# Reading a nanobody interface, edit by edit

How does a binder grip a surface where acidic side chains lie among aromatic and aliphatic ones? Charged groups must be compensated when they lose their water, while oily groups need a close fit. That is the problem posed by this site on a conserved domain protein from Clostridiaceae, and our binder is a 115-residue nanobody. Every structure, gain and loss here is a computed estimate, with nothing measured.

Target sequence, possibly one domain of the protein: MLVTELVKKIDFNDSCVNKLVYANGTVILSIDLCMWKQREYQDGASELKEVTLRFLNSANYNWDSEKREEDIDYDTIIDITCKEGTVKIVLEDEDVSVLTFECNEVQVD

Starting nanobody: EVQLVESGGGLVQAGESLRLSCAASGSVSSKASYGWYRQPPGKQREGVAAIRPRGSTYYAESVKGRFAISKANAKNTVYLQMNSLRPEDTAVYYCKVYQPSQEYWGQGTQVTVSS

Here is the predicted structure of the unmutated complex.
């Protein structure tokens, strides 16, 4: 699907990151998605859902943080945005981490 | 390993208030989510309220405006303030902790609301 469609459909605020990997031009983000944030959430359904995002054919990967990607420890997603083909992911633990890369296509598992 | 102990249940009259507590001990993550669930007599367990590590909250529609979830991070304790109680709030109330890869449940505390 298009990254622009994803960020319009899903509210990533307050979801948490299990793992971030950049390999072979793909940004892979494994998250526990906060289901309460979703418009269609039904009372009594699961609060969290494990989801993997695969941002295909990514370029200009930039991780701006005081810690390394492997040091992610269930960091909270503040937001995921896409503007003019640039994806920006803001994470927070004790400090803010900002990931940017160019990408148009994402797979959601 | 995490252990959960609920307290604060009891018998009250309709319109009264109760405050439930759930103390978590053991290897509790600072990034744990806490939830309150209830099982009414003869019914399935249902979600009541939940709180995420950053403080965002969820409430079931039937309790919005009457119940408030809060937490004291220094004590690893979550609270459920239950106001304007109704007979239909009668249930066993359970605390739940979800942290990466694991979830834990308390044994429950009975709340009975008489008319």
């Amino acid at each position: 699907m298009l990254v622009t469609e994803l960020v319009k459909k899903i509210d990533f605020n307050d979801s948490c990151v299990n793992k971030l990997v950049y390999a072979n031009g793909t940004v892979i983000l494994s998250i526990d998605l906060c289901m309460w944030k979703q418009r269609e959430y039904q009372d009594g359904a699961s609060e969290l859902k494990e989801v993997t995002l695969r941002f295909l054919n990514s370029a200009n990967y930039n991780w701006d943080s005081e810690k390394r990607e492997e040091d992610i420890d269930y960091d909270t997603i503040i937001d995921i945005t896409c503007k003019e083909g640039t994806v920006k992911i803001v994470l927070e633990d004790e400090d803010v981490s900002v990931l940017t890369f160019e990408c148009n296509e994402v797979q959601v598992d | 390993e995490v252990q959960l102990v609920e307290s604060g249940g009891g018998l009250v009259q309709a319109g009264e208030s109760l405050r439930l507590s759930c103390a978590a001990s053991g290897s509790v993550s600072s990034k744990a989510s806490y939830g309150w669930y209830r099982q009414p007599p003869g019914k399935q367990r249902e979600g009541v309220a939940a709180i995420r590590p950053r403080g965002s909250t969820y409430y079931a529609e039937s309790v919005k405006g009457r119940f408030a979830i809060s937490k004291a991070n220094a004590k690893n304790t979550v609270y459920l303030q239950m106001n304007s109680l109704r007979p239909e709030d009668t249930a066993v109330y359970y605390c739940k902790v979800y942290q990466p890869s694991q979830e834990y449940w308390g044994q429950g505390t009975q709340v009975t609301v008489s008319s």

Numbering runs sequentially along each chain, without an antibody scheme. Edits always concern the binder, and each round starts from the best design so far.

## Round 1: Y98W

Problem: Should Y98W, in CDR3, be avoided?

Solution: No, it boosts predicted binding. The starting design has no reliable docked arrangement, whereas W98 settles against target E47 and L48. The broader indole ring plausibly offers these side chains more surface to rest on. The edit is kept.

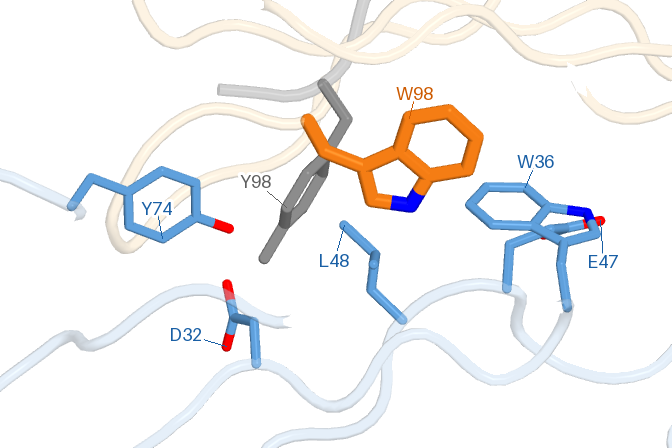
Y98W near target E47 and L48, with the old side chain gray, the new one orange and target residues blue. Here and below, any dashes link polar atoms that lie close in one sampled model; some don't hold up in repeat predictions, and the text doesn't count them.

## Round 2: Q99Y+P100R

Problem: True or false: Q99Y+P100R, both in CDR3, would outperform the best design so far.

Solution: True, in the prediction. Q99 has no lasting contact, but Y99 hydrogen-bonds to target D73 and leans on target Y74. R100 keeps proline's contact with Y74, adding a salt bridge to D73 and a hydrogen bond to the target's N18 backbone. Both suit an acid beside an aromatic ring, though the binder also shifts and the credit cannot be divided. Both carry forward.

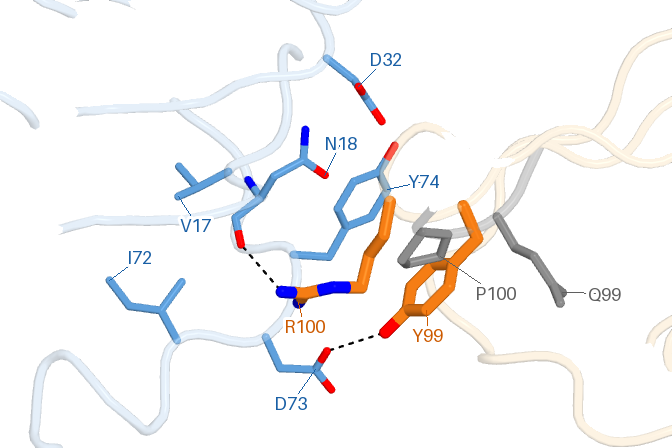
Q99Y+P100R with target N18, D73 and Y74.

## Round 3: A50N+S56I+Y58W

Problem: After A50N+S56I+Y58W in CDR2, how well does this binder bind?

Solution: Far less well, by prediction, and no dependable pose remains. Beforehand, A50 lies against target W36 and E47, S56 hydrogen-bonds to target D14, and Y58 touches target W36 and Y41 while bonding to D43 and the G44 backbone. Lost hydroxyls or added bulk could be responsible. We discard the set.

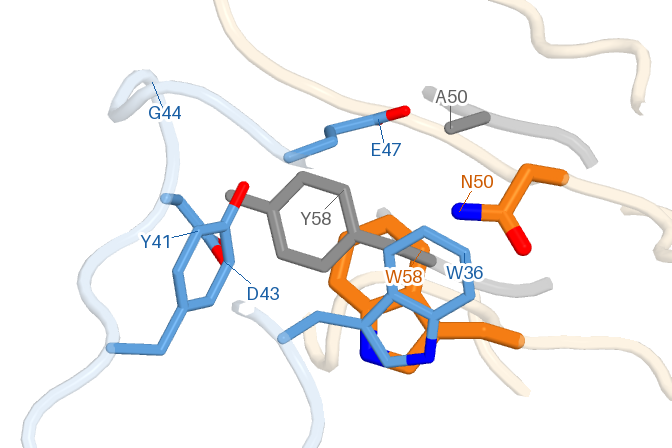
A50N and Y58W with target W36, Y41, D43, G44 and E47.

## Round 4: Y59F+R100L+S101G

Problem: Is Y59F+R100L+S101G a predicted improvement or a regression?

Solution: A large regression. In CDR2, position 59 gives up only a glancing contact with target D43. In CDR3, L100 still meets target Y74 but cannot pair with D73. S101's hydrogen bonds to target N18, D32 and E50 dwindle to a backbone bond from glycine to N18. The binder shifts, probably because polar anchors are gone, and the edits are dropped.

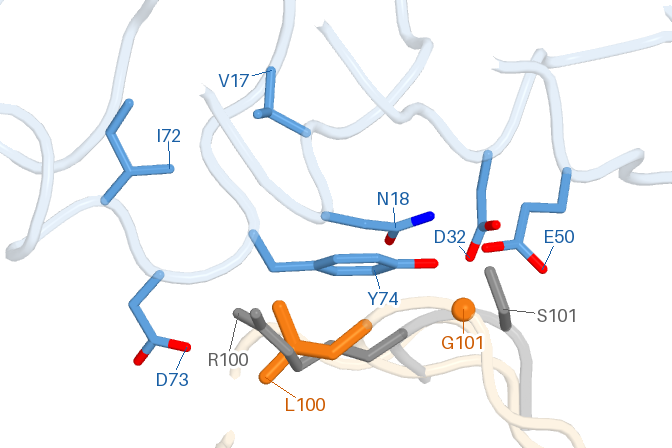
R100L and S101G with target N18, D32, E50, D73 and Y74.

## Round 5: S33V

Problem: Pick the word for predicted binding after S33V, in CDR1: stronger or weaker?

Solution: Weaker, by a wide margin. S33 only grazes target L48, and with valine the complex has no trustworthy pose. The contacts do not explain so large a loss. We stay with the round 2 design.

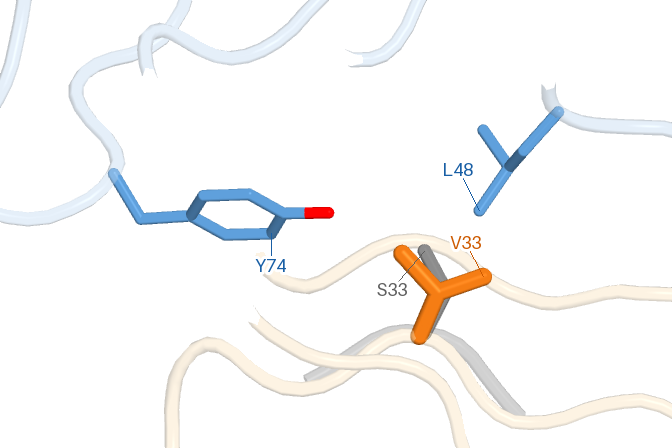
S33V near target L48 and Y74.

## Round 6: S33V+R52M+Q102T

Problem: Is S33V+R52M+Q102T predicted to improve on the best design so far?

Solution: Yes, it is an improvement. V33 now rests on target L48. In CDR2, R52 bonds to the target's D14 backbone and touches D14, W36 and L48; M52 gives up that bond and lies against D14, C34 and W36. Position 102 in CDR3 makes no stable contact either way. Binder Y37, P53 and R54 gain contacts with target E47, C16 and I78, respectively.

Methionine may suit this largely nonpolar patch. Since S33V alone is harmful, its effect evidently depends on the accompanying edits. All three are kept.

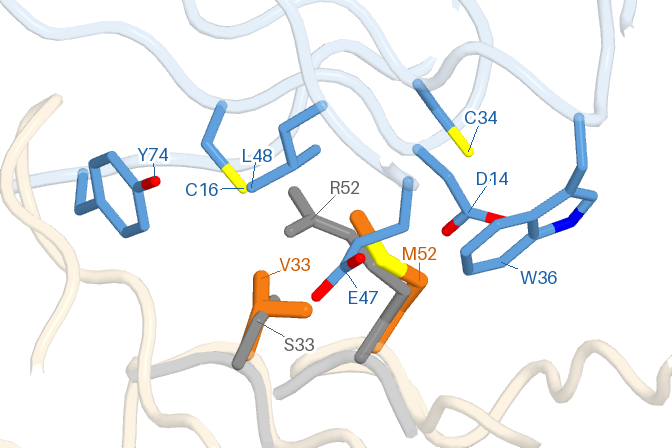
S33V and R52M with target D14, C34, W36 and L48.

## Round 7: S56M+K96R

Problem: Should S56M+K96R be avoided?

Solution: Yes, predicted binding drops sharply. M56 touches target D14 but lacks serine's hydrogen bond. In CDR3, K96's salt bridge to target E47 gives way to arginine brushing target S46, so keeping a charge need not keep its pairing. The backbone bond between binder G47 and target G44 also disappears. Neither edit survives.

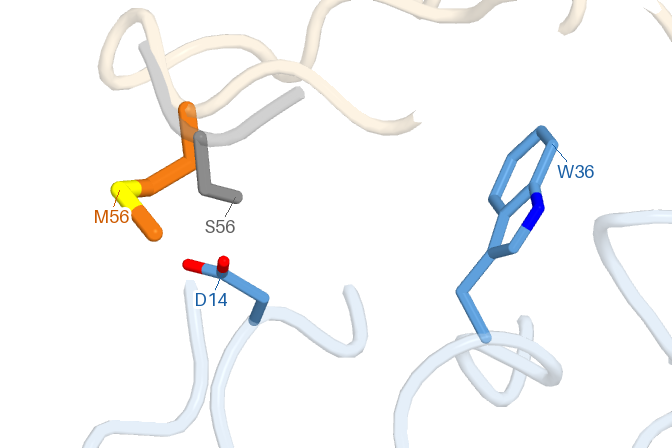
S56M beside target D14 and W36.

## Round 8: V33L

Problem: True or false: V33L would outperform the best design so far.

Solution: False, it is predicted to underperform. Leucine keeps valine's contact with target L48 and reaches target W36, but binder P53 loses target C16. The longer side chain may nudge the neighbouring loop out of place. Valine stays.

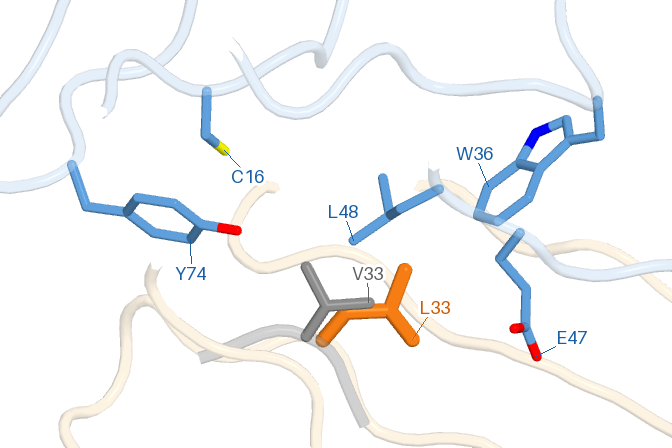
V33L with target C16, W36 and L48.

## Round 9: Y58I

Problem: After Y58I, how well does this binder bind?

Solution: Less well, the prediction says. Isoleucine retains target W36 but loses tyrosine's contact with Y41 and its hydrogen bonds to D43 and the G44 backbone. Binder E61 also comes close to target D43, acid against acid. The position seems to benefit from a ring with a polar tip, and Y58 remains.

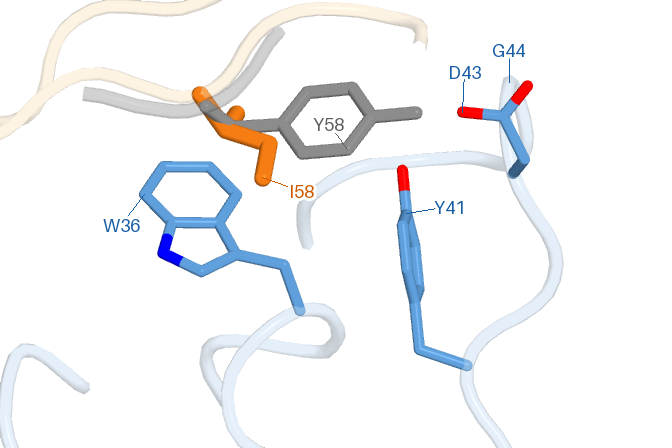
Y58I with target W36, Y41, D43 and G44.

## Round 10: K31R+Y59K+S101H

Problem: Is K31R+Y59K+S101H a predicted improvement or a regression?

Solution: A regression. In CDR1, K31 forms salt bridges with target D73 and D93, and arginine keeps only the D73 bridge. Position 59 still just skims target D43. H101 bonds to target N18 and E50 but loses serine's bonds to D32, while binder K96 loses its bridge to target E47. Weaker pairing with the acids is a likely cause. We set these edits aside.

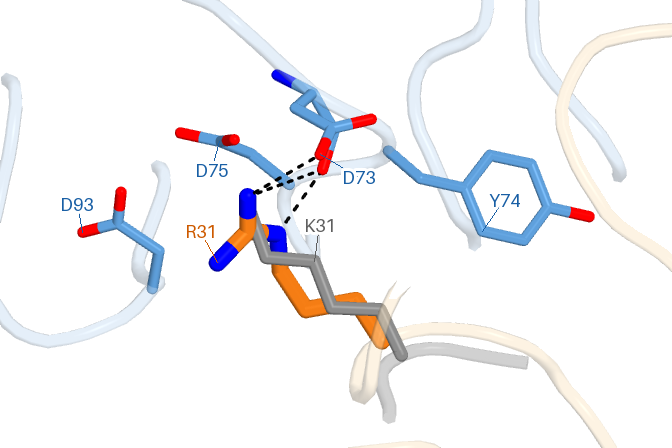
K31R with target D73, Y74 and D93.

## Round 11: Y58F+R100L+S101N

Problem: Is predicted binding stronger or weaker with Y58F+R100L+S101N?

Solution: Much weaker. F58 preserves the ring contacts with target W36 and Y41, but has no hydroxyl for D43 and G44. L100 keeps target Y74 and forfeits the D73 salt bridge. N101 bonds to target E50, but holds N18 and D32 only through its backbone. Nonpolar contact apparently cannot replace these polar links, and the set is rejected.

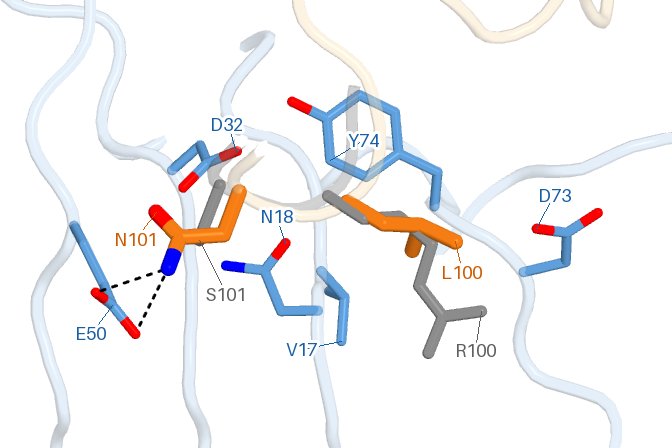
R100L and S101N with target N18, D32, E50, D73 and Y74.

## Round 12: Y99M

Problem: Can you tell me whether Y99M is predicted to be an improvement?

Solution: No, it is a step backward. Tyrosine bonds to target D73 and lies against Y74, while methionine holds neither. This lone edit suggests that the phenol group contributes in its own right, so Y99 stays.

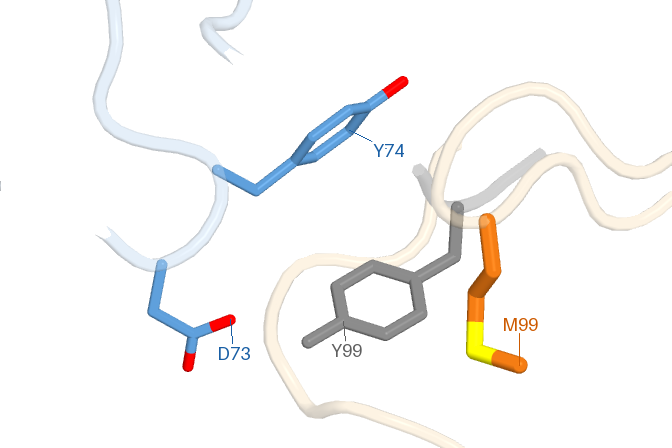
Y99M beside target D73 and Y74.

## Round 13: A32Y

Problem: Should A32Y, in CDR1, be avoided?

Solution: No, predicted binding improves. Neither residue makes a persistent target contact. Binder K31 even loses its salt bridge to target D73, and binder W98 its contact with target D32. The contacts leave this gain unexplained, but Y32 carries forward.

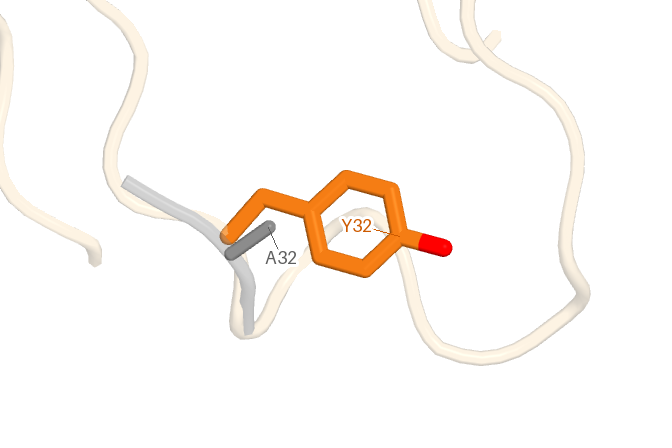
A32Y, with no target residue near enough to be drawn.

## Round 14: P53L+W98R+E103D

Problem: True or false: P53L+W98R+E103D would outperform the best design so far.

Solution: True, as modelled. In CDR2, L53 keeps proline's contact with target C16 and adds Y74. R98 gives up tryptophan's contact with target E47, retains L48 and forms a salt bridge with D32. Position 103 in CDR3 loses a faint touch on target S46. Arginine's long stem and charged tip plausibly suit a leucine beside an acid, although no edit is isolated here. All three are kept.

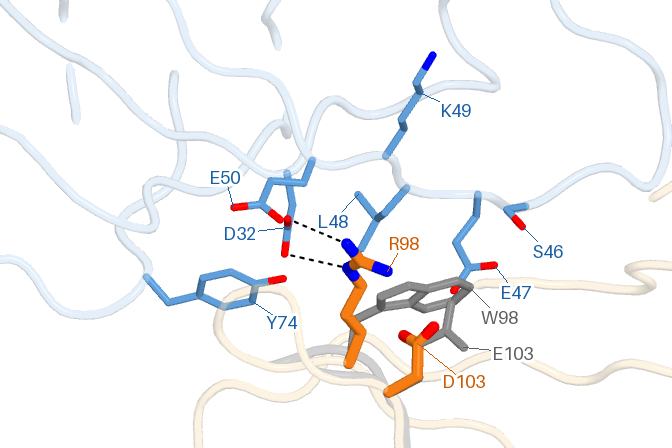
W98R and E103D with target D32, S46, E47 and L48.

## Round 15: R98K+S101Q

Problem: After R98K+S101Q, how well does this binder bind?

Solution: Less well, going by the prediction. K98 still meets target L48 but misses the D32 salt bridge. Q101 merely brushes target N18 and E50, losing serine's hydrogen bonds to N18 and D32. Reach and shape seem to matter along with charge and polarity. We retain R98 and S101.

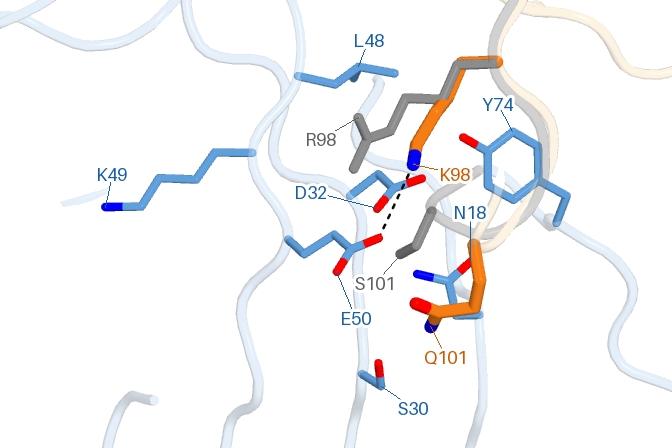
R98K+S101Q with target N18, D32, L48 and E50.

## Round 16: T57V+Y58I+R100N

Problem: Is T57V+Y58I+R100N a predicted improvement or a regression?

Solution: A severe regression. In CDR2, position 57 loses a light contact with target W36. I58 touches target W36 and S46 but makes none of tyrosine's hydrogen bonds. Short, neutral N100 only grazes its neighbours and cannot replace arginine's bridge to target D73. Loosening both loops probably compounds the damage. The edits are dropped.

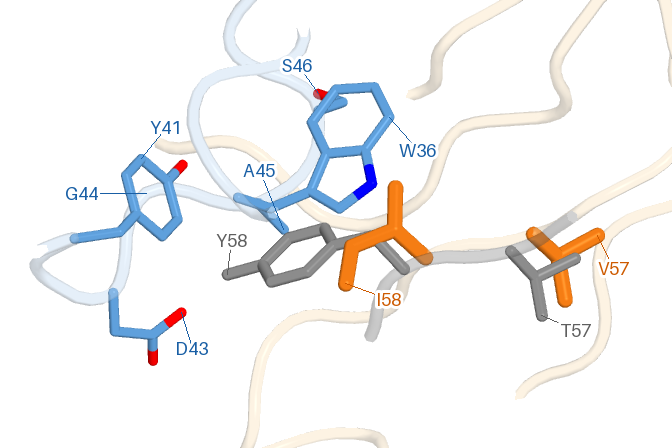
T57V and Y58I with target W36, Y41, D43, G44 and S46.

## Round 17: L53N+R98L+S101Y

Problem: Stronger or weaker: which describes predicted binding with L53N+R98L+S101Y?

Solution: Far weaker. N53 trades leucine's nonpolar contacts for hydrogen bonds to target T76 and the Y74 backbone. L98 keeps only target L48, and Y101 presses on target N18 and E50 without serine's bonds. Neither CDR3 position now engages target D32, a loss the new bonds apparently cannot offset. None of these edits is kept.

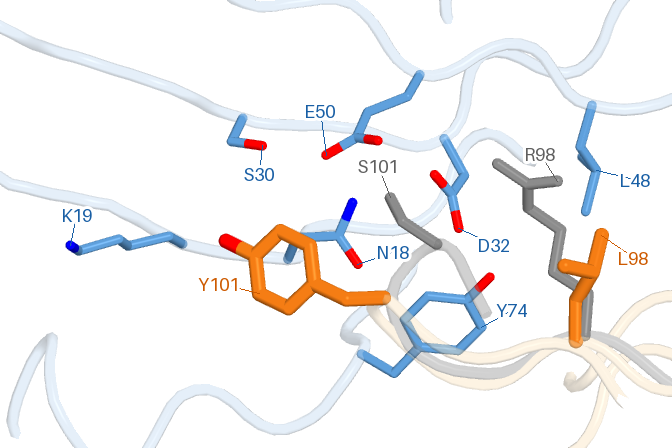
R98L and S101Y with target N18, D32, L48 and E50.

## Round 18: M52K+R98Y+R100P

Problem: Is M52K+R98Y+R100P predicted to improve on the best design so far?

Solution: No, it is a long step backward, leaving no credible pose. Lysine brings a charge to where M52 nestles against target D14, C34, W36 and L48. The other edits remove the arginines paired with target D32 and D73. Any of these could contribute, and all are discarded.

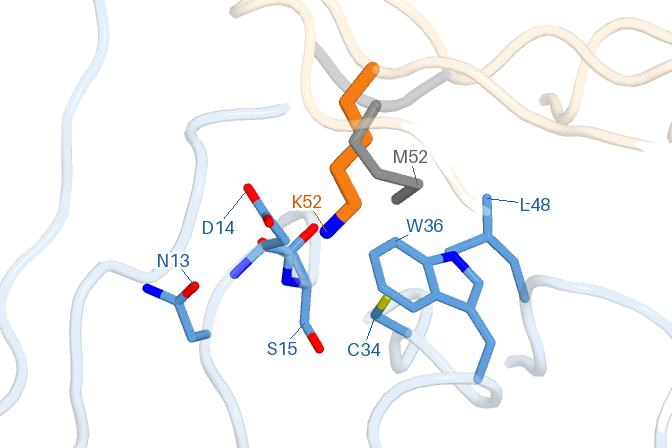
M52K, laid onto the earlier design's pose, with target D14, C34, W36 and L48.

## What this target wants

The best design overall comes from round 14. It has a confidently modelled interface and is predicted to bind far better than the start. It carries A32Y+S33V+R52M+P53L+Y98R+Q99Y+P100R+Q102T+E103D.

Final nanobody: EVQLVESGGGLVQAGESLRLSCAASGSVSSKYVYGWYRQPPGKQREGVAAIMLRGSTYYAESVKGRFAISKANAKNTVYLQMNSLRPEDTAVYYCKVRYRSTDYWGQGTQVTVSS

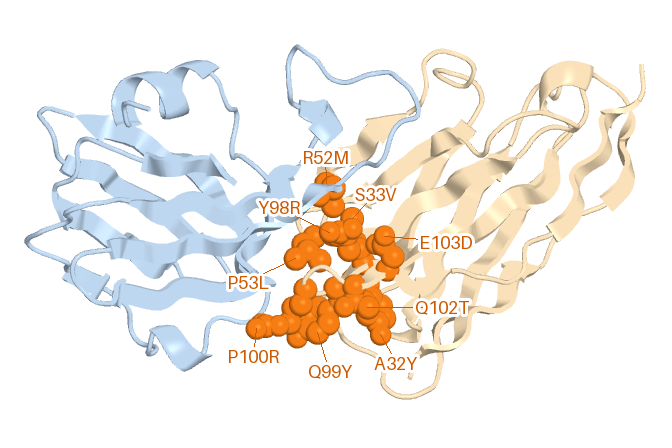
The final complex, with the target pale blue, the binder pale orange and side chains that differ from the start as orange spheres.

The predictions favor positive side chains that reach the target's acids: binder K31 to D93, R54 to E92, K96 to E47, R98 to D32 and R100 to D73. They favor tyrosines that both pack and hydrogen-bond, with binder Y58 at target W36, Y41, D43 and G44, and binder Y99 at target D73 and Y74. Small hydroxyl side chains fit at binder 56, facing target D14, and at 101, facing target N18 and D32.

Between these anchors, the models prefer moderate nonpolar side chains, binder V33, M52 and L53, against the target's C16, C34, W36, L48 and Y74. Valine helps only as part of a combination, and tyrosine at binder 32 is favored without a visible contact.

The predictions argue against removing the tyrosines at binder 58 and 99 or enlarging V33. Though tested only in combinations, neutralizing R100, replacing S56 or S101, and exchanging lysine and arginine at the salt bridges also fare poorly.